The target is the ribosomal-processing cysteine protease Prp from Lactobacillus equicursoris.

Target sequence: MIKVRMKKSKNKVVLQASGHAMQAPKGQDIVCAAFSILWQHTLYNCNDAEERQDGQVDRITIPLRTENNLALCRAFHRSVEVLAGQYPDNLEFDYEQE

Starting antibody Fv, numbered sequentially along each chain: VH: QVQLQESGPGLVKPSETLSLTCTVSGGSIDSDYRHWGWIRQPPGKGLEWIGSILSFGSTLYNPSLKSRVTISVDTSKNQFSLKMNSMTAADTAVYYCARALVKKGSSGRITGRFAFAYWGQGTLVTVSS VL: QSALTQPPSVSGAPGQRVAISCTGSSANPGGNPTFHWYQQLPRTAPKLLIYGKDNRPSGVPDRFSGSQSGTSASLVITGLQPEDEADYFCQSLFILLRAGVFGTGTKVTVL

Modelled complex:
């Protein structure tokens, strides 16, 4: 079970993920691979994004200073909502806005 | 207690733009776990999802319609809207606005994504010259 | 033009069991996709009947149930009643929304 959280505040987005790659259920590797690419794509393409691993939790902090980062965060959001909606046994997604 | 009401023209000429509005009452359009959608049904035919707008303003569109559809939100009026360009006779349908169930269960798990539980009454849009 | 195929009609006598299939094309990349089911009475908006594997919204009788295997799902109605005569639609969301958000629809006739 991949657990994903997106927390939006005025000037940044924080993405958190746990339970990917190492803990994917048997026969569910495609969902884990799809999420991993989505995660890496967002990290790579957002300006000034910082990744931190905190035990079993990975975290990306993304400043919302640019239209580029806002667009990519919205793309991440819609894609993970589709994955969580399509494969609720493989991925949980929680969204919070401050 | 969320209620949805479609409004807009019932008749559109070919090549013109359809503009529909859904007014939401009994709840706020701008809260967490929100999924607002547009679905249409040609007379005597099946349902077709047009698109959705989510919290954070992220949009999703049916790929076959994406090039001519825009969904937007006006939080000050508690409304969301559909614009569809280049209407043809094939676009004649009942248009529904809807809200997905999306709820946090007792386990903390979110369920009901893309499961449209709340529907407007529907509005017939006819495309005719 | 939906990727989700349903039989055009099914029928049964009152009290019988009927099942409605919903079959996806091969577009899903793996896992067990989620299916939802809607009932539509004549000249009314659709009503959500089953969401996810087998969750019923409040007010839906327990004679309605869902099941799924791979890219296929079934809606089962046990103890068929005259008021169950309606159109039924399945729904699934494929990655990138390539096709088939709603199924082709099935008319249930009570004999």
């Amino acid at each position: 079970m991949i657990k994903v959280r997106m927390k939006k505040s005025k000037n940044k987005v924080v993405l958190q993920a746990s339970g990917h790659a190492m803990q994917a259920p048997k026969g569910q590797d495609i969902v884990c691979a799809a999420f991993s690419i989505l995660w890496q794509h967002t990290l790579y393409n957002c300006n000034d994004a910082e990744e931190r691993q905190d035990g079993q939790v990975d975290r990306i902090t993304i400043p919302l200073r640019t239209e580029n980062n806002l667009a990519l965060c919205r793309a991440f959001h819609r894609s993970v909502e589709v994955l969580a909606g399509q494969y609720p046994d493989n991925l949980e997604f929680d969204y919070e806005q401050e | 207690q969320v209620q949805l009401q479609e409004s807009g023209p019932g008749l559109v000429k070919p090549s013109e733009t359809l503009s529909l509005t859904c007014t939401v009452s009994g709840g706020s359009i701008d809260s967490d776990y929100r999924h607002w959608g547009w679905i249409r049904q040609p007379p005597g035919k099946g349902l077709e999802w047009i698109g959705s707008i989510l919290s954070f303003g992220s949009t999703l569109y049916n790929p076959s319609l994406k090039s001519r559809v825009t969904i937007s939100v006006d939080t000050s009026k508690n409304q969301f809207s559909l614009k569809m360009n280049s209407m043809t006779a094939a676009d004649t349908a009942v248009y529904y606005c809807a809200r997905a169930l999306v709820k946090k269960g007792s386990s903390g798990r979110i369920t009901g994504r893309f499961a449209f539980a709340y529907w407007g009454q529907g509005t017939l849009v006819t495309v005719s010259s | 033009q939906s990727a989700l195929t349903q039989p055009p009609s099914v029928s049964g006598a009152p009290g019988q069991r009927v099942a409605i299939s919903c079959t996806g094309s091969s577009a899903n990349p793996g896992g067990n996709p989620t299916f939802h089911w809607y009932q539509q009475l004549p000249r009314t908006a659709p009503k959500l009947l089953i969401y996810g594997k087998d969750n019923r919204p409040s007010g839906v009788p327990d004679r309605f149930s869902g099941s799924q295997s791979g890219t296929s799902a079934s809606l089962v109605i046990t103890g068929l009643q005259p008021e169950d005569e309606a159109d039924y639609f399945c729904q699934s969301l494929f990655i990138l929304l390539r096709a088939g958000v709603f199924g082709t629809g099935t008319k249930v006739t009570v004999l």

All structures and binding effects described here were computed, and none was measured.

## Trial 1: heavy-chain D32S/G105T

Heavy-chain Asp32, in CDR-H1, only grazed the target's Tyr95 and Gln97, while Gly105, in CDR-H3, had no lasting contact. The D32S/G105T change was predicted to help binding, and both substitutions were carried forward.

Neither new side chain settled against the target. Elsewhere, light-chain Asn28 gained a hydrogen bond to target Tyr87, and light-chain Ile95 stopped packing against target Leu83. The benefit may have come indirectly through loop shape, but the contacts did not explain it or show which substitution mattered.

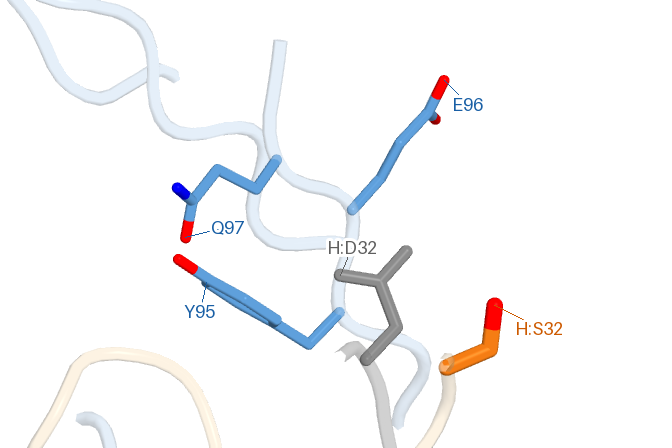
Heavy-chain D32S near target Tyr95, Glu96 and Gln97, with the old side chain in gray, the new one in orange and target residues in blue. The close-ups each come from a single predicted structure, whose polar contacts are dashed; a bond that most other predictions lack is treated as absent in the text.

## Trial 2: heavy-chain K104P/I110Y and light-chain G30S

In CDR-H3, Lys104 formed a salt bridge with target Asp94, and Ile110 rested against the same residue. Light-chain Gly30 brushed target Gln28 and Ile30. Predicted binding strength for this variant was far lower than for the best design so far.

No reliable bound structure emerged. Proline cannot form a salt bridge and restricts the backbone, while tyrosine needs more room than isoleucine. Either could have upset the grip on Asp94, though the light-chain substitution could not be ruled out.

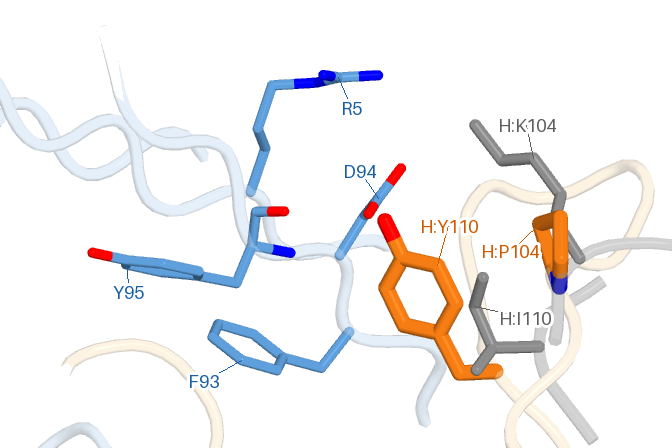
Heavy-chain I110Y and K104P, overlaid on the earlier design's pose, with target Arg5, Phe93, Asp94 and Tyr95.

## Trial 3: heavy-chain L54Y

Heavy-chain Leu54, in CDR-H2, lay against His77 and Glu81 on a target helix. Following L54Y, the antibody was expected to bind much more weakly.

The variant could not be placed on the target with confidence, and this time a single substitution was responsible. Leucine probably fitted a confined space against the helix that could not take a longer, rigid aromatic ring.

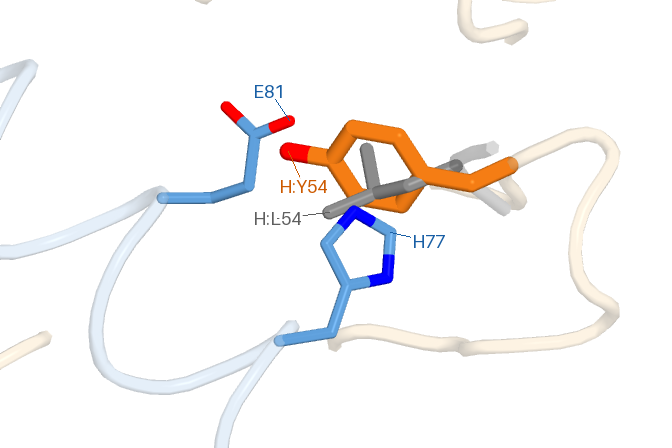
Heavy-chain L54Y beside target His77 and Glu81.

## Trial 4: heavy-chain Y33R and light-chain L93W

Heavy-chain Tyr33 hydrogen-bonded to target Asp94. Light-chain Leu93, in CDR-L3, packed against target Gly85 and Gln86, and its backbone hydrogen-bonded to Gln86. In the predictions, the pair appeared to compromise binding severely.

There was no trustworthy complex to inspect. Arginine might seem a natural partner for Asp94, but heavy-chain Lys104 already supplied a positive charge there. Tryptophan may also have been too bulky for the end of the target helix. The two effects could not be separated.

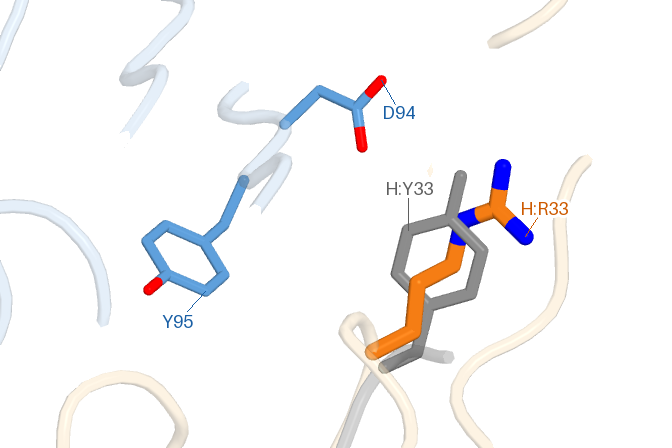
Heavy-chain Y33R near target Asp94 and Tyr95.

## Trial 5: light-chain N28Y

Light-chain Asn28, in CDR-L1, made a hydrogen bond to target Tyr87. Versus the best design so far, the N28Y variant was predicted to be about an equally good binder, and it was not kept.

The tyrosine lost that bond and only skimmed target Gln86 and Tyr87. This suggested a forgiving position at the rim, where the hydrogen bond was worth little and a large ring found little to cover.

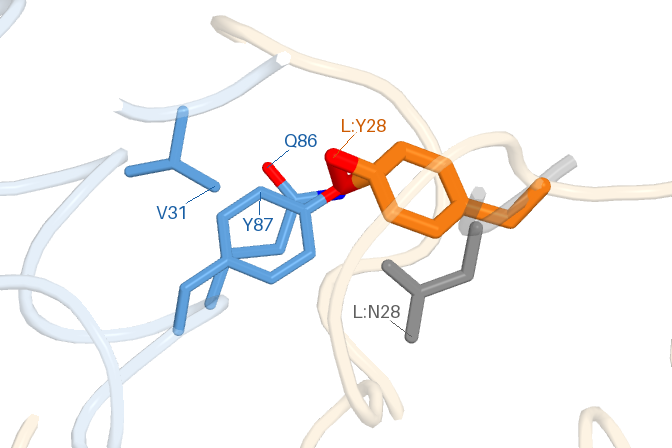
Light-chain N28Y near target Val31, Gln86 and Tyr87.

## Trial 6: heavy-chain F56W/L60Y and light-chain L93I

Heavy-chain Phe56 sat in a pocket between the target's helix and strands, lined by Met6, Lys8, Val13, Leu70, Cys73, Arg74, His77 and Tyr95. Heavy-chain Leu60 covered target Arg78 and Val82, and light-chain Leu93 still met Gly85 and Gln86. The computed outcome was strongly negative for binding.

No dependable binding mode was found. Such an enclosed, largely hydrophobic pocket may have had no room for tryptophan's second ring. However, the other two substitutions also reshaped side chains pressed against the helix, so the cause remained open.

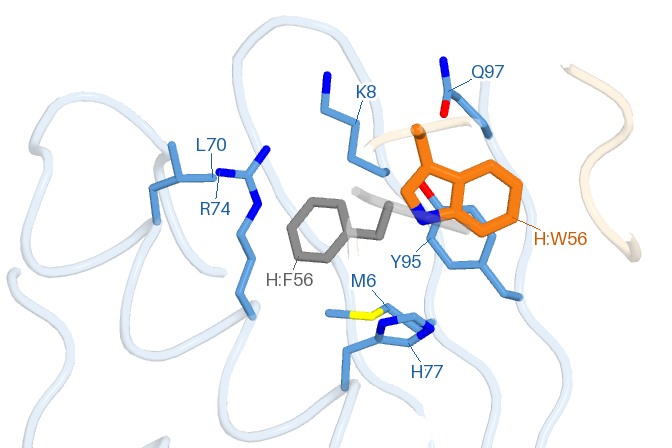
Heavy-chain F56W, overlaid on the earlier design's pose, among target Met6, Lys8, Leu70, Arg74, His77, Tyr95 and Gln97.

## Trial 7: heavy-chain S58T and light-chain G30L/N55K

Heavy-chain Ser58 packed against target His77 and hydrogen-bonded to it and to the backbone of Arg74. Light-chain Gly30 lightly touched target Gln28 and Ile30, and light-chain Asn55, in CDR-L2, had no stable contact. The change was modelled as roughly neutral for binding and was set aside.

Thr58 kept the bond to His77 and reached target Arg78, but lost the bond to Arg74. Light-chain Leu30 packed against target Ile30 and Tyr87, adding a backbone hydrogen bond to the latter, while Lys55 found no partner. Meanwhile, heavy-chain Leu60 let go of target Val82, and light-chain Pro29 of target Ile30. Gains and losses may simply have cancelled.

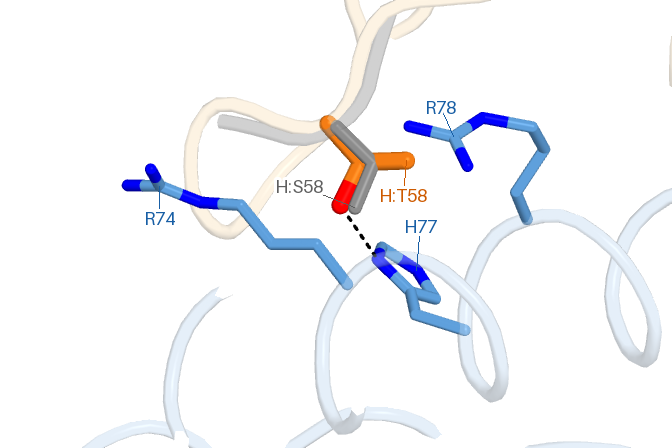
Heavy-chain S58T beside target Arg74, His77 and Arg78.

## Trial 8: heavy-chain R113L and light-chain F94D/I95L

Heavy-chain Arg113, in CDR-H3, formed a salt bridge with target Glu81, hydrogen-bonded to the backbone of Phe93, and lay against Ala84, Gly85 and Phe93. The backbone of light-chain Phe94 bonded to target Gln86, which light-chain Ile95 just reached. Computed binding strength fell far below that of the best design so far.

The variant had no convincing position on the target. Leucine can reproduce neither of arginine's polar interactions, making R113L a plausible culprit, although replacing an aromatic residue with a charged one could also have disturbed CDR-L3.

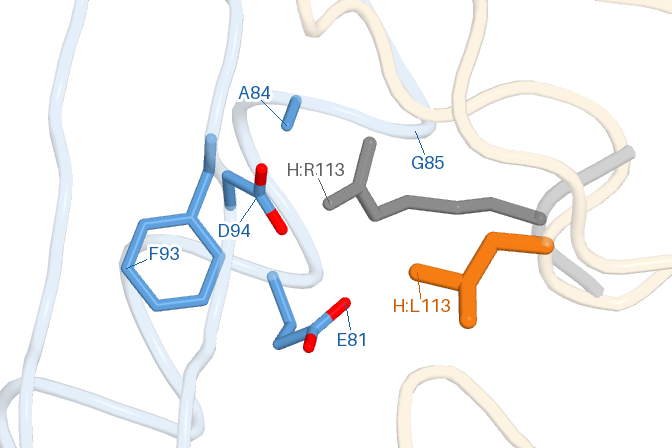
Heavy-chain R113L, overlaid on the earlier design's pose, with target Glu81, Ala84, Gly85, Phe93 and Asp94.

## Trial 9: heavy-chain G57D

Heavy-chain Gly57, next to the pocket-filling Phe56, made only glancing contact with target Arg74. Following G57D, the antibody was predicted to bind more strongly, and this became the best design so far.

Asp57 remained just as loosely in touch with Arg74, with no salt bridge. Heavy-chain Ser55 gained a hydrogen bond to target His77, while three others disappeared: heavy-chain Ser58 to the target's Arg74 backbone, heavy-chain Arg109 to its Pro88 backbone, and light-chain Asn28 to its Tyr87. The contacts offered no clear explanation. Longer-range attraction to Arg74 or a steadier CDR-H2 turn might have contributed.

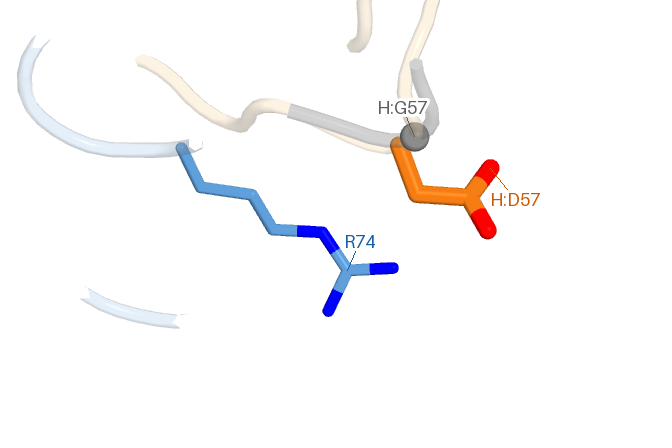
Heavy-chain G57D near target Arg74.

## Trial 10: heavy-chain S55P/I110V and light-chain N55K

Heavy-chain Ser55 hydrogen-bonded to target His77 and rested on Tyr95. Heavy-chain Ile110 leaned on target Asp94, and light-chain Asn55 still had no partner. Together, the substitutions appeared to boost predicted binding, and all three were carried forward.

Pro55 gave up the hydrogen bond but stayed on Tyr95, Val110 stayed on Asp94, and light-chain Lys55 made no lasting contact. Heavy-chain Arg109 regained its bond to the backbone of target Pro88 and picked up packing and a salt bridge with Glu92. Proline may have stiffened CDR-H2, and the smaller valine may have let CDR-H3 settle, but the credit belonged to the set.

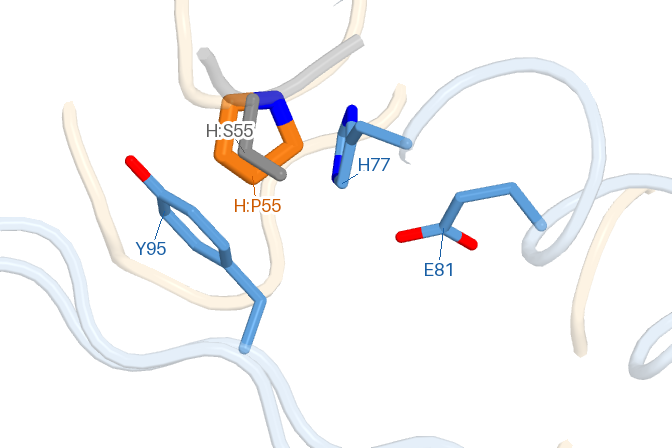
Heavy-chain S55P with target His77, Glu81 and Tyr95.

## Trial 11: heavy-chain P55I

Heavy-chain Pro55 packed against target Tyr95. Versus the best design so far, the P55I variant was predicted to be the weaker binder.

Isoleucine touched both Tyr95 and His77, and light-chain Phe94 gained a backbone hydrogen bond to target Gln86, yet the extra contacts did not pay off. Proline's value probably lay in its compact ring and backbone restraint, which could help present Phe56 to its pocket.

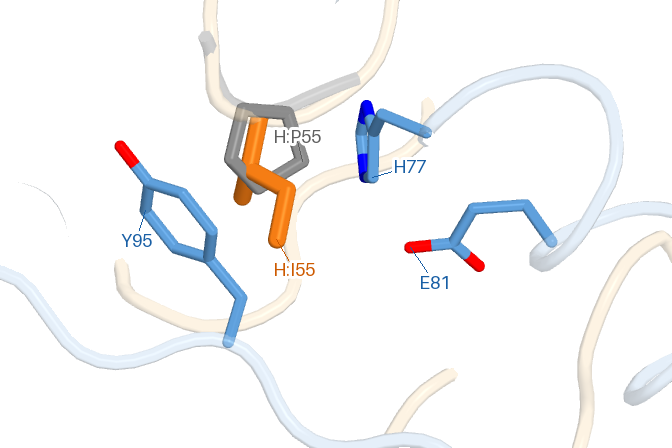
Heavy-chain P55I with target His77, Glu81 and Tyr95.

## Trial 12: heavy-chain V110F

Heavy-chain Val110 sat against Asp94 on a target strand. The computed effect of V110F was negative for binding.

Phenylalanine reached no additional target residue. The backbone of heavy-chain Pro55 gained a hydrogen bond to target His77, but heavy-chain Arg109 lost its bond to target Pro88, and Arg113 its packing against target Glu81. The ring may have nudged CDR-H3 out of place. That would fit the tolerance of isoleucine and valine here, and the poor showing of the variant containing tyrosine.

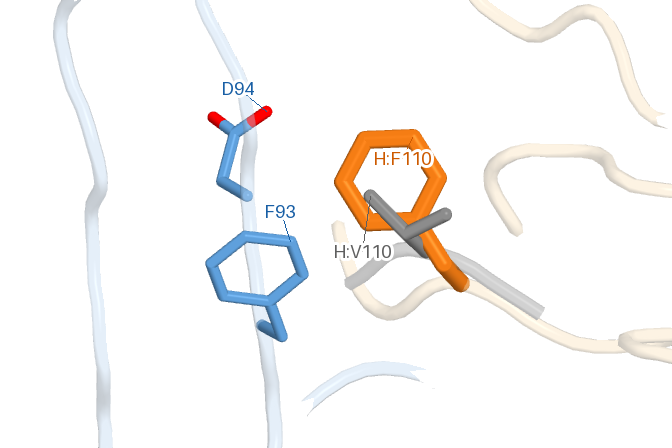
Heavy-chain V110F beside target Phe93 and Asp94.

## Trial 13: heavy-chain F56W/D57W/F114Y

Heavy-chain Phe56 filled its pocket, Asp57 hovered near target Arg74, and Phe114, in CDR-H3, packed against target Val82. The change was predicted to hurt binding badly.

No credible complex was obtained. Both variants containing F56W had now ended this way, consistent with a pocket sized for phenylalanine, though neither isolated it. This one also removed the favorable Asp57 and added a polar hydroxyl to the ring beside hydrophobic Val82.

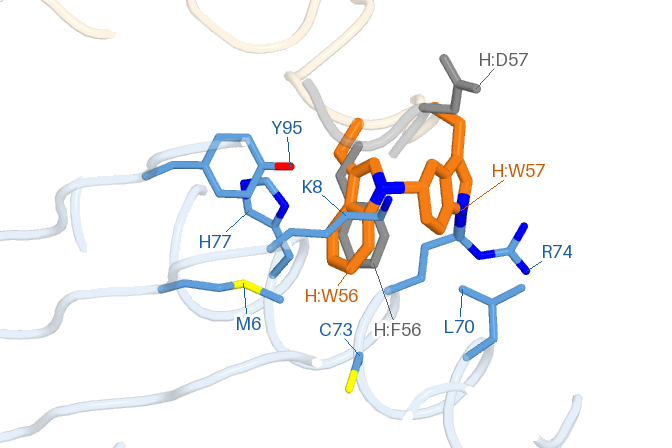
Heavy-chain F56W and D57W with target Met6, Lys8, Leu70, Cys73, Arg74, His77 and Tyr95.

## Trial 14: heavy-chain S58D/R113S/F114R

Heavy-chain Ser58 hydrogen-bonded to target His77 and packed against it and Arg78. Arg113 linked target Glu81 to the Phe93 backbone, and Phe114 covered target Val82. Modelled binding strength was far lower than for the best design so far.

The antibody shifted on the target. Asp58 formed a salt bridge with Arg78, and Arg114 took over the one with Glu81, but Ser113 held nothing. Heavy-chain Tyr33 switched its hydrogen bond from target Asp94 to Glu81, while heavy-chain Leu54 and Leu60 lost packing against the helix. The new charge pairs apparently could not replace the original fit.

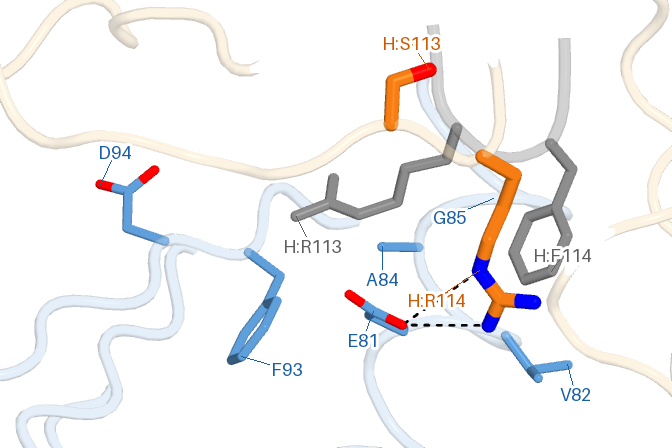
Heavy-chain R113S and F114R with target Glu81, Val82, Ala84, Gly85, Phe93 and Asp94.

## Trial 15: heavy-chain S58D

Here only heavy-chain Ser58, the hydrogen-bond partner of target His77, was replaced. Following S58D, the antibody was expected to bind much more weakly.

Aspartate again formed a salt bridge with target Arg78 and packed against Arg74 and Arg78. It lost His77, however, and heavy-chain Leu60 lost its contact with Arg78. This substitution alone was therefore enough for a large predicted loss. Serine and threonine both bonded to His77, suggesting that the site suits a small, neutral hydroxyl and that the salt bridge did not repay the cost of partly burying a charge.

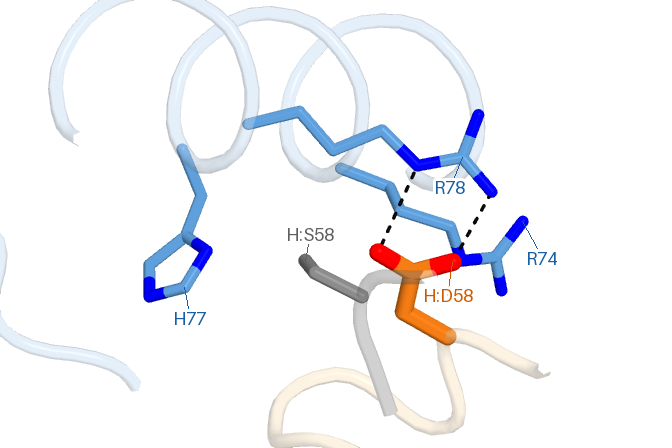
Heavy-chain S58D beside target Arg74, His77 and Arg78.

## What this target wants from a binder

The best design overall came from trial 10 and carried heavy-chain D32S/S55P/G57D/G105T/I110V and light-chain N55K. It was predicted to bind far better than the starting antibody, with moderate confidence in the modelled interface.

Final sequence: VH: QVQLQESGPGLVKPSETLSLTCTVSGGSIDSSYRHWGWIRQPPGKGLEWIGSILPFDSTLYNPSLKSRVTISVDTSKNQFSLKMNSMTAADTAVYYCARALVKKTSSGRVTGRFAFAYWGQGTLVTVSS VL: QSALTQPPSVSGAPGQRVAISCTGSSANPGGNPTFHWYQQLPRTAPKLLIYGKDKRPSGVPDRFSGSQSGTSASLVITGLQPEDEADYFCQSLFILLRAGVFGTGTKVTVL

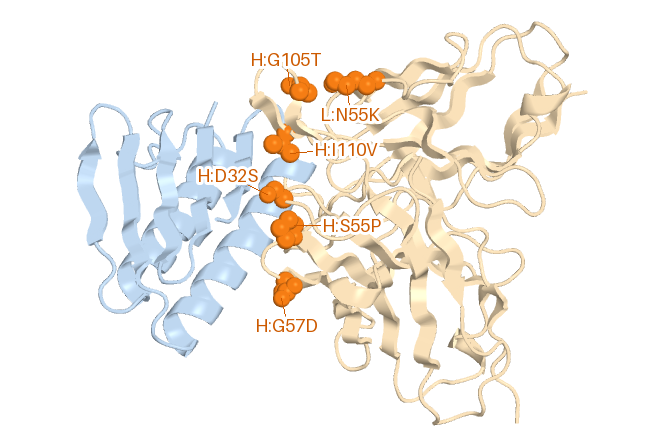
The whole final complex, with the target in pale blue, the antibody in pale orange and side chains that differ from the start as orange spheres.

On the heavy chain, the predictions favored Phe56 in the target's hydrophobic pocket, flanked by a rigid Pro55 and an acidic Asp57. Against the target helix, they favored a small hydroxyl at 58 for His77, Leu54 beside Glu81, and nonpolar Leu60 and Phe114 over Val82.

The target's acidic residues were met by heavy-chain Arg113 at Glu81, Arg109 at Glu92 and Lys104 at Asp94, and by light-chain Lys53 at Asp89. Heavy-chain Tyr33 and a compact aliphatic residue at 110 completed the hold on Asp94, while light-chain Thr34, Ser92 and Leu93 hydrogen-bonded to target Gln86. These contacts supported the modelled interface, though most were never tested singly.

The clearest things to avoid, according to the predictions, were tyrosine at heavy-chain 54, aspartate at 58, phenylalanine at 110 and isoleucine in place of Pro55. Tryptophan at heavy-chain 56 and removal of Arg113 were also suspect, but appeared only in combinations. Overall, the predictions favored preserving the snug central fit and making modest substitutions around it, since extra bulk or a new salt bridge was no guarantee of improvement.